Student: The target is a DUF1499 domain-containing protein from Bacillales, with this sequence: MSNQSLGVQNGKLAPCPSSPNCVSTQSEDSSKKMEPLPFKGDITDTKQKLKTILESYPRTKIQNEDGNYIHSTFKTKFLRFTDDVEFYFDEEEKVIHFRSASRVGYSDLGKNRSRMEEIQKLYYK

The binder is a nanobody, numbered sequentially along its chain, and it starts as: QLQLVESGGGLVQAGGSMRLSCAASRNDDYILDGWHRQAPGKQRELVAKIAIDDTDYADSVKGRFTISRDNTKNTVYLQMNSLKVEDTAVYYCAARDLSTGKYYWGQGTQVTVSS

Where does it sit?

Tutor: Against two helical stretches of the target, around T52 to S56 and E118 to L122, and nearby loop residues including P58, R59 and K125. The structures are computed, and each effect is judged from predictions, with no laboratory measurement.

Student: Binder R96 in CDR3 rests on target T52 and forms a salt bridge with E55, while binder T100 grazes target Q48 and T52. Would R96K/T100S likely compromise the binder's hold?

Tutor: Yes, the predicted hold is far weaker. S100 keeps its faint contacts, but K96 only brushes target T52, E55 and S56. The salt bridge is gone, suggesting that positive charge alone cannot replace arginine's reach and geometry.

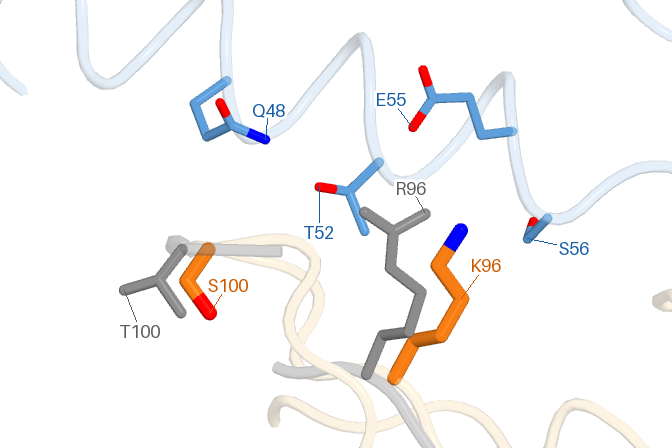
R96K/T100S, with old side chains gray, new ones orange, and target Q48, T52, E55 and S56 blue. These views use one predicted model apiece and draw its polar contacts as dashes; the discussion ignores those that don't recur across predictions.

Student: Binder L98 lies against target K125. Does L98I outperform the baseline, still our starting design?

Tutor: Yes, it is predicted to, and it becomes the baseline. I98 keeps that contact and adds target K49 and I53. Binder I31 also reaches target I53, and binder G101 gains a backbone hydrogen bond to target T52. Branching nearer the backbone probably fits this helical surface better.

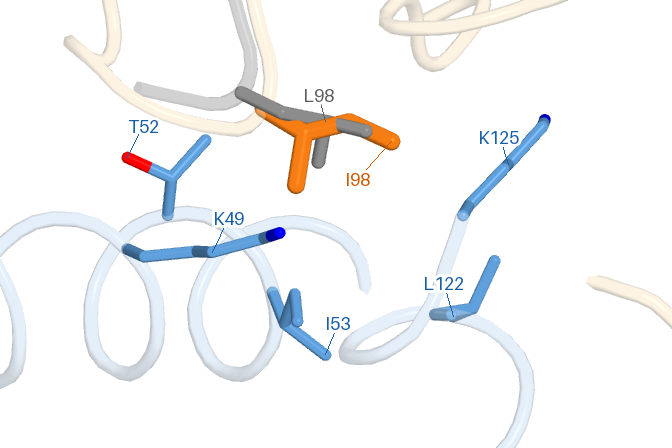
L98I beside target K49, T52, I53, L122 and K125.

Student: In CDR2, D54 touches target P58 and pairs with R59, while T55 bonds to that arginine through its backbone. Briefly, D54E/T55Y and binding?

Tutor: The pair impairs predicted binding. The old contacts survive, E54 adds a salt bridge to target K111, and Y55 packs and hydrogen-bonds with target K77, so the contacts don't explain the loss.

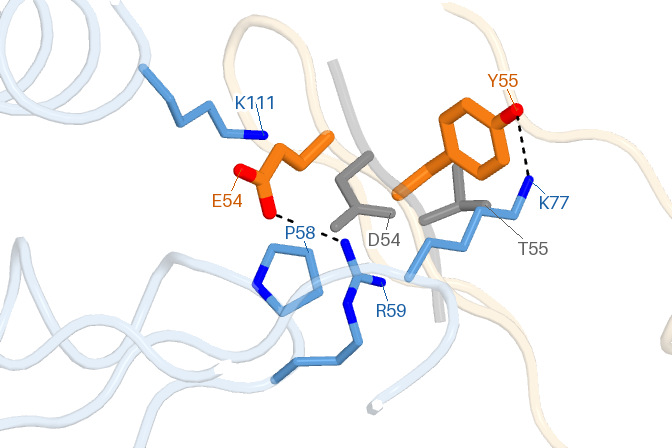
D54E/T55Y with target P58, R59, K77 and K111.

Student: Binder I98 nestles against target K49, I53 and K125. Imagine a mutant differing only by I98Q. How would its affinity compare?

Tutor: Its computed affinity is far lower. Q98 still meets target K49 and I53 and hydrogen-bonds to T52 and L122, but leaves K125, while binder N27 and G101 lose backbone bonds. The new bonds probably cannot repay placing a polar amide against a greasy patch.

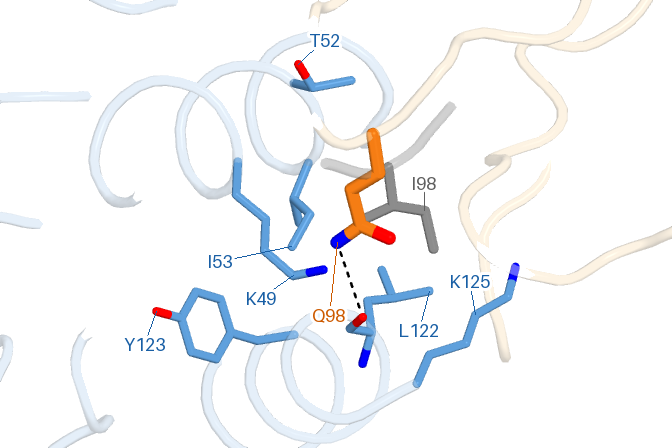
I98Q among target K49, T52, I53, L122, Y123 and K125.

Student: I31 in CDR1 leans on target I53 and S56, and binder S99 skims target D45, Q48 and K49. Does I31R/S99Y bind more tightly than the baseline?

Tutor: No, it is expected to bind far less tightly, and it has no reliable placement. Either larger side chain might crowd the interface.

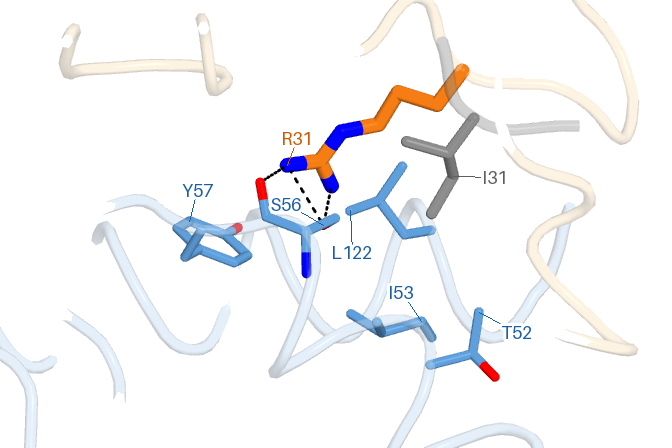
I31R near target T52, I53, S56, Y57 and L122.

Student: Binder I52 rests on target E118, and binder D97 grazes target T52. Would I52N/D97N likely compromise the hold?

Tutor: Unlikely; the predicted hold tightens, and both changes join the baseline. N52 keeps touching target E118 and adds a hydrogen bond to it, while N97 remains peripheral. That bond may help, as may removing a negative charge, but the two effects aren't separated.

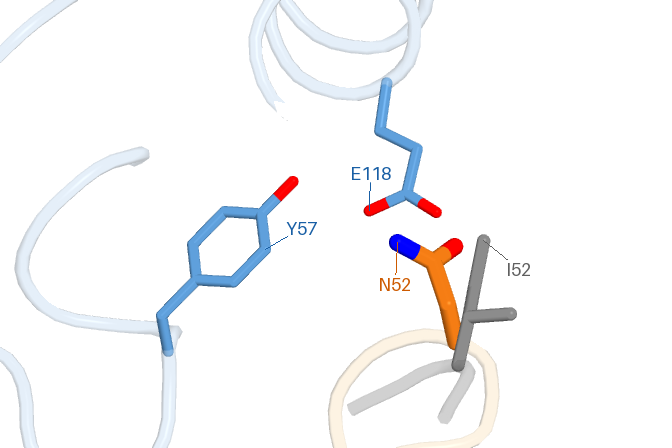
I52N beside target Y57 and E118.

Student: Binder R96 still meets target T52 and E55. Does R96T outperform the baseline?

Tutor: No, its modelled binding is far poorer. T96 retains the contact with target T52 but loses the salt bridge to E55. As a lone change, this points to that pairing as an anchor.

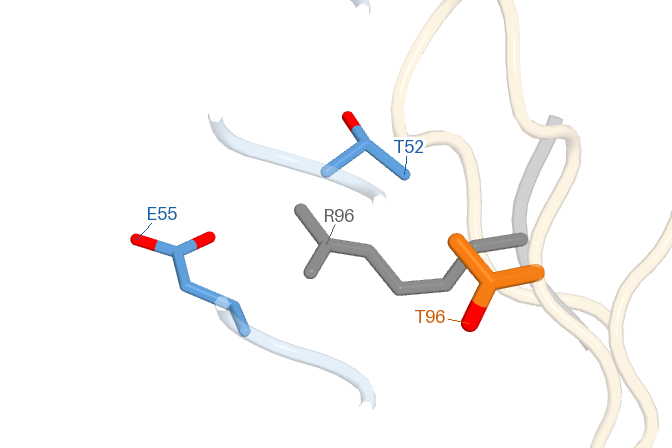
R96T with target T52 and E55.

Student: Binder L32 has no consistent contact, and N52 hydrogen-bonds to target E118. Briefly, L32F/N52F and binding?

Tutor: Predicted binding improves, and both are carried forward. F32 only brushes target S56, whereas F52 spreads across target Y57, E118, K121 and L122. Binder I31 also gains target L122, and binder D56 packs against target R59. Broad aromatic packing plausibly outweighs the lost hydrogen bond, though F32 may contribute.

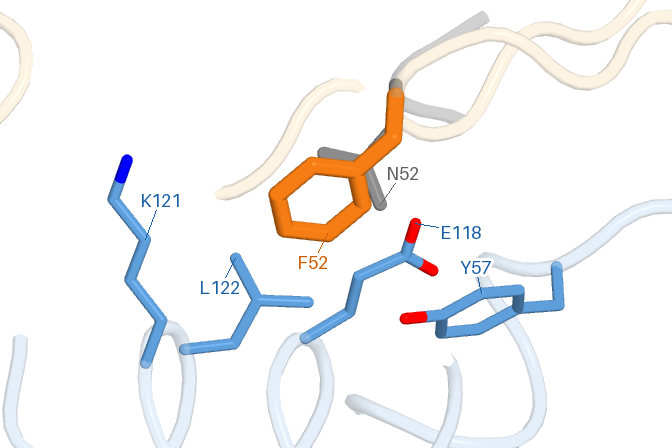
N52F among target Y57, E118, K121 and L122.

Student: Binder A51 sits against target Y57, and S99 skims target K40, D45, Q48 and K49. Imagine adding only A51Q/S99W. How would affinity compare?

Tutor: It is predicted to be far lower, with no trustworthy bound arrangement. One or both positions may lack room for these replacements.

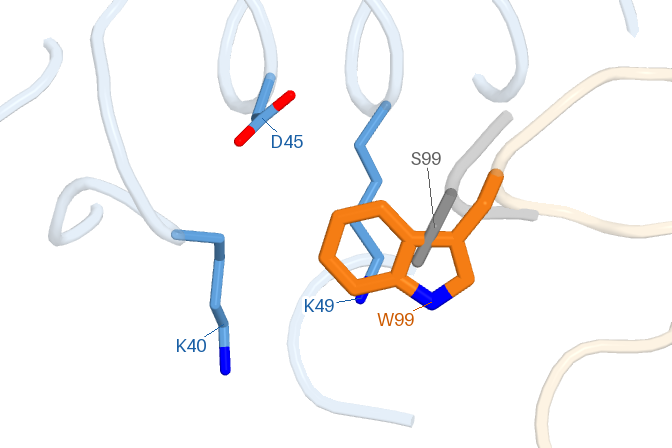
S99W near target K40, D45 and K49.

Student: Binder Y30 bonds through its backbone to target K125, and I31 touches target S56 and L122. Does Y30F/I31V bind more tightly?

Tutor: No, about as tightly in the prediction, so the baseline stays. F30 keeps the backbone bond, which needs no hydroxyl. V31 retains target S56 but loses L122, a trimming apparently tolerated as nearby contacts shift.

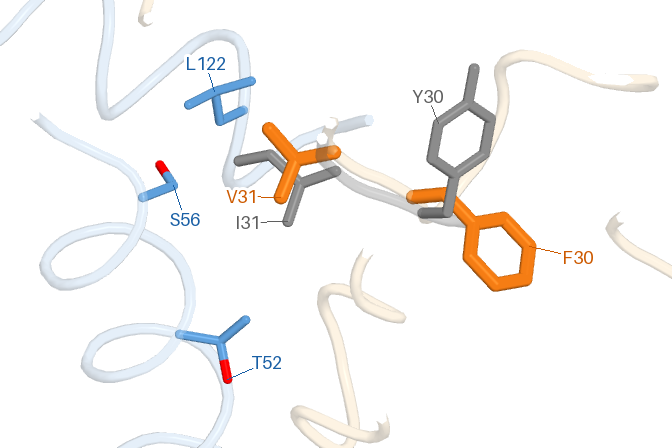
Y30F/I31V with target T52, S56 and L122.

Student: Binder F52 covers target Y57, E118, K121 and L122, while T100 grazes target Q48 and T52. Would F52N/T100N likely compromise the hold?

Tutor: Yes, the modelled hold weakens. N100 stays marginal, and N52 touches only target E118. This supports the value of the ring's packing, although again two changes come together.

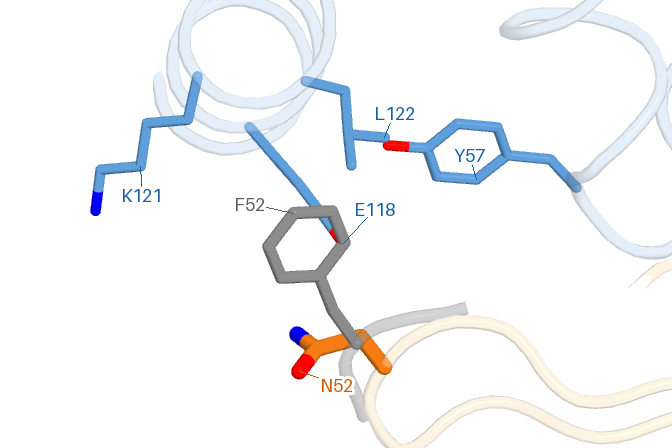
F52N beside target Y57, E118, K121 and L122.

Student: Binder T55 hydrogen-bonds to target K77 and, through its backbone, to R59. Does T55K outperform the baseline?

Tutor: No, they are predicted to perform alike, and T55 stays. K55 loses the bond to target K77, which therefore seems dispensable, and keeps the backbone bond.

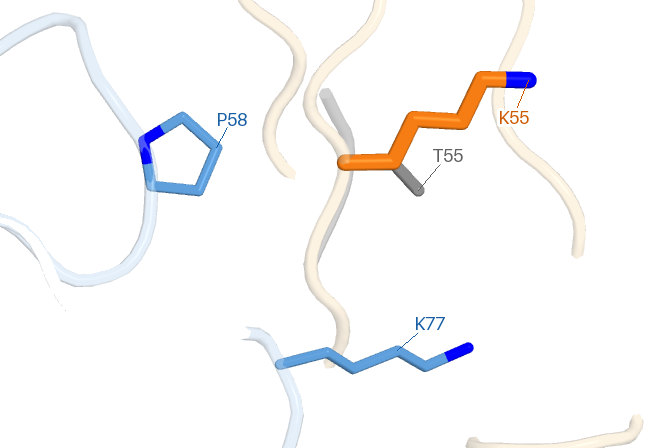
T55K with target P58 and K77.

Student: Binder S99 lightly touches target K40, D45, Q48 and K49, and G101 brushes target Q48 and T52. Briefly, S99T/G101E and binding?

Tutor: Predicted binding is severely impaired, and the placement is too uncertain to read contacts from. CDR3 may need glycine's smallness or flexibility, though threonine's branching could also interfere.

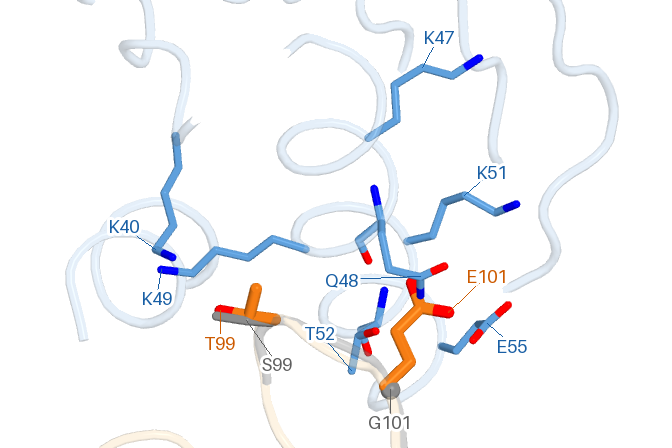
S99T/G101E laid onto the baseline's pose, with target K40, K47, Q48, K49, K51, T52 and E55.

Student: Binder I31 contacts target S56 and L122, and R96 engages target T52 and E55. Imagine a mutant differing only by I31D/R96T. How would its affinity compare?

Tutor: Expected affinity is far lower, and no dependable pose emerges. R96T is already damaging alone, so the cost of putting a charge at position 31 remains unclear.

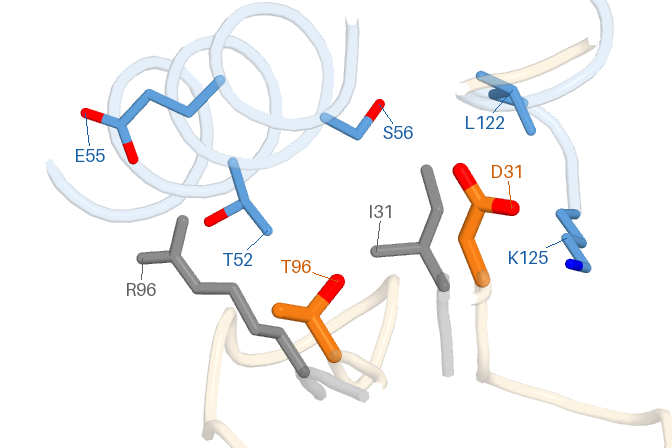
I31D/R96T laid onto the baseline's pose, with target T52, E55, S56, L122 and K125.

Student: Binder D54 meets target P58 and R59, and I98 now lies against target K49, I53 and L122. Does D54G/I98V bind more tightly?

Tutor: No, far less tightly, as modelled. G54 loses the salt bridge and scarcely reaches target P58. Binder V98 and I31 both lose target L122, and binder N27 loses its bond to target K125. Shortening both side chains probably leaves the interface underfilled, but either could dominate.

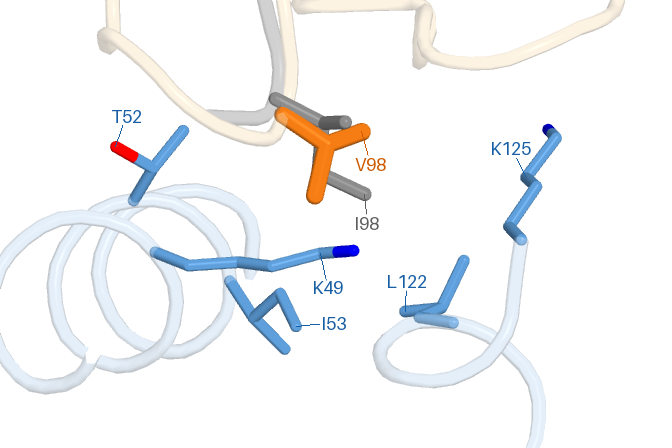
I98V among target K49, T52, I53, L122 and K125.

Student: The binder's own K49 hydrogen-bonds to the backbone of target E55 and touches P58. Binder R96 pairs with that same glutamate. Would K49Y/R96D likely compromise the hold?

Tutor: Yes, the predicted loss is large, with no credible docking. Both partners of target E55 are replaced, and the aspartate may repel it.

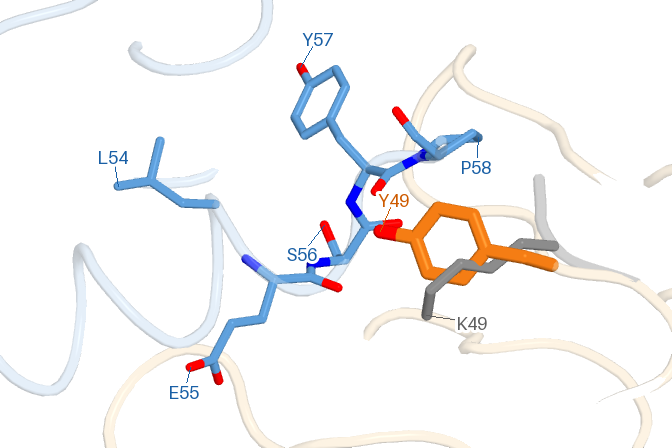
K49Y laid onto the baseline's pose, with target L54, E55, S56, Y57 and P58.

Student: With binder K49 bonded to target E55, and T55 to target R59 and K77, does K49W/T55L outperform the baseline?

Tutor: No, its computed binding falls far short. W49 touches target P58 but loses the bond to E55, and L55 keeps only its backbone bond. Since position 55 tolerates lysine, losing binder K49 is the likelier cause, though that change isn't isolated.

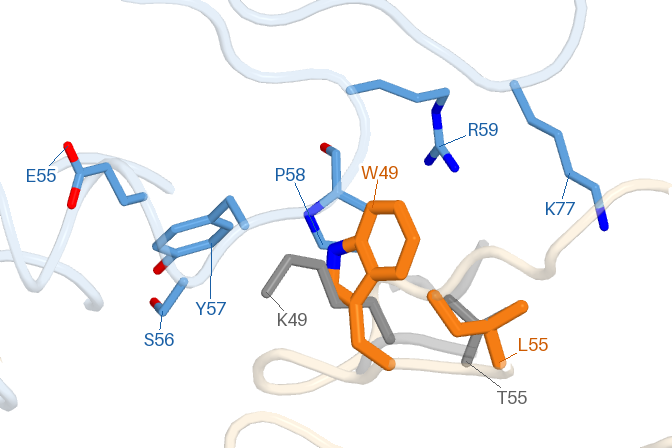
K49W/T55L with target E55, S56, Y57, P58, R59 and K77.

Student: Binder D54 rests on target P58 and pairs with R59, while S99 grazes the patch around target Q48. Briefly, D54L/S99R and binding?

Tutor: No appreciable effect is predicted, so neither is kept. L54 packs against target Y57 and P58, perhaps compensating for the lost salt bridge. R99 only skims target Q48 and K49, so a long side chain can apparently fit there.

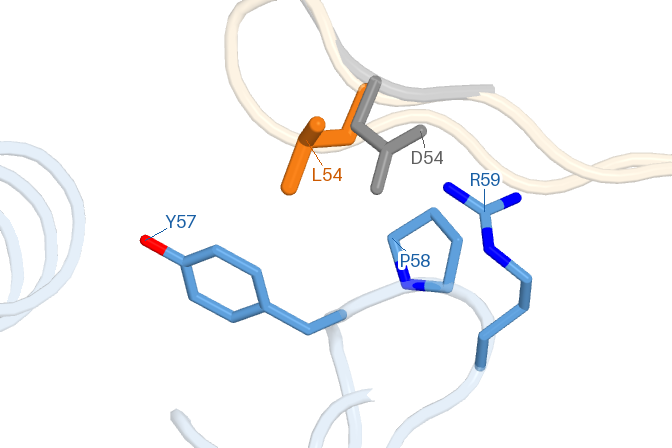
D54L beside target Y57, P58 and R59.

Student: Binder D56 touches target P58 and forms a salt bridge with R59, and G101 brushes target Q48 and T52. Imagine adding only D56F/G101A. How would affinity compare?

Tutor: Predicted affinity is far lower. F56 keeps target P58 but loses R59, A101 presses on target Q48, and binder F52 loses target Y57 and L122. The missing salt bridge, a nudge from the added methyl group, or both could be responsible.

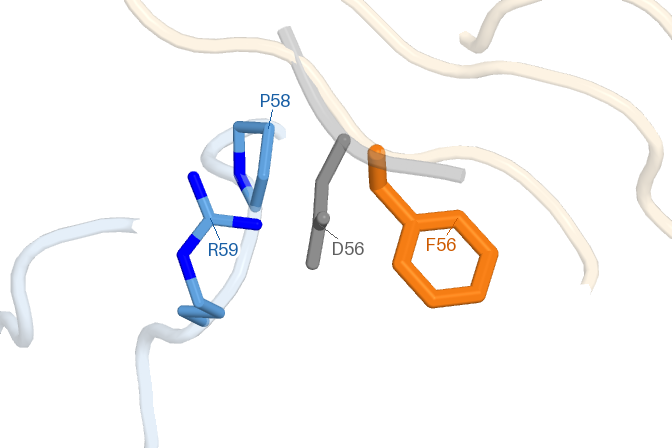
D56F with target P58 and R59.

Student: Which design comes out best overall?

Tutor: The one carrying L32F/I52F/D97N/L98I, predicted to bind far better than the start, with a confidently modelled interface. Its sequence is: QLQLVESGGGLVQAGGSMRLSCAASRNDDYIFDGWHRQAPGKQRELVAKIAFDDTDYADSVKGRFTISRDNTKNTVYLQMNSLKVEDTAVYYCAARNISTGKYYWGQGTQVTVSS

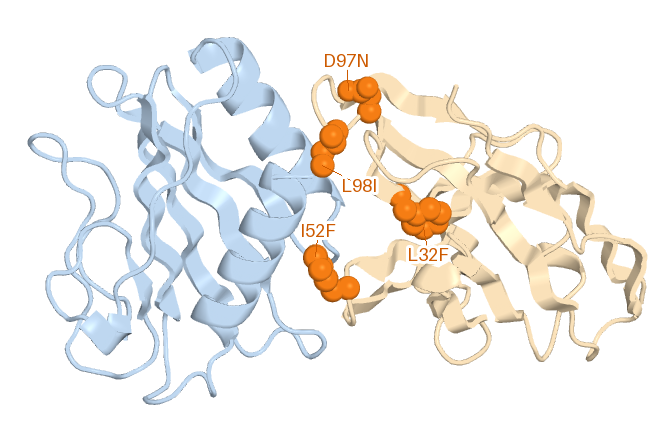
The final complex, with the target pale blue, the binder pale orange, and side chains that differ from the start as orange spheres.

Student: What does this target want from a binder?

Tutor: The predictions favor well-fitted hydrophobic packing alongside specific polar contacts. Binder position 98 prefers isoleucine to leucine or glutamine against target K49, I53 and L122, and binder position 96 wants arginine opposite target E55. Single changes support both.

Paired changes suggest phenylalanine at binder position 52, spanning target Y57 and the helix around L122. They also favor keeping binder K49 for the backbone of target E55, binder D56 for target R59, and a branched hydrophobic residue at binder position 31. Binder N27, Y30 and T55 make backbone bonds, and the latter two accept some substitution, while position 54 seems able to trade its salt bridge for packing.

The predictions argue against removing the partners of target E55 or putting a polar amide at binder position 98. More tentatively, they disfavor charge at binder position 31, large aromatics at 99, and replacing glycine at 101.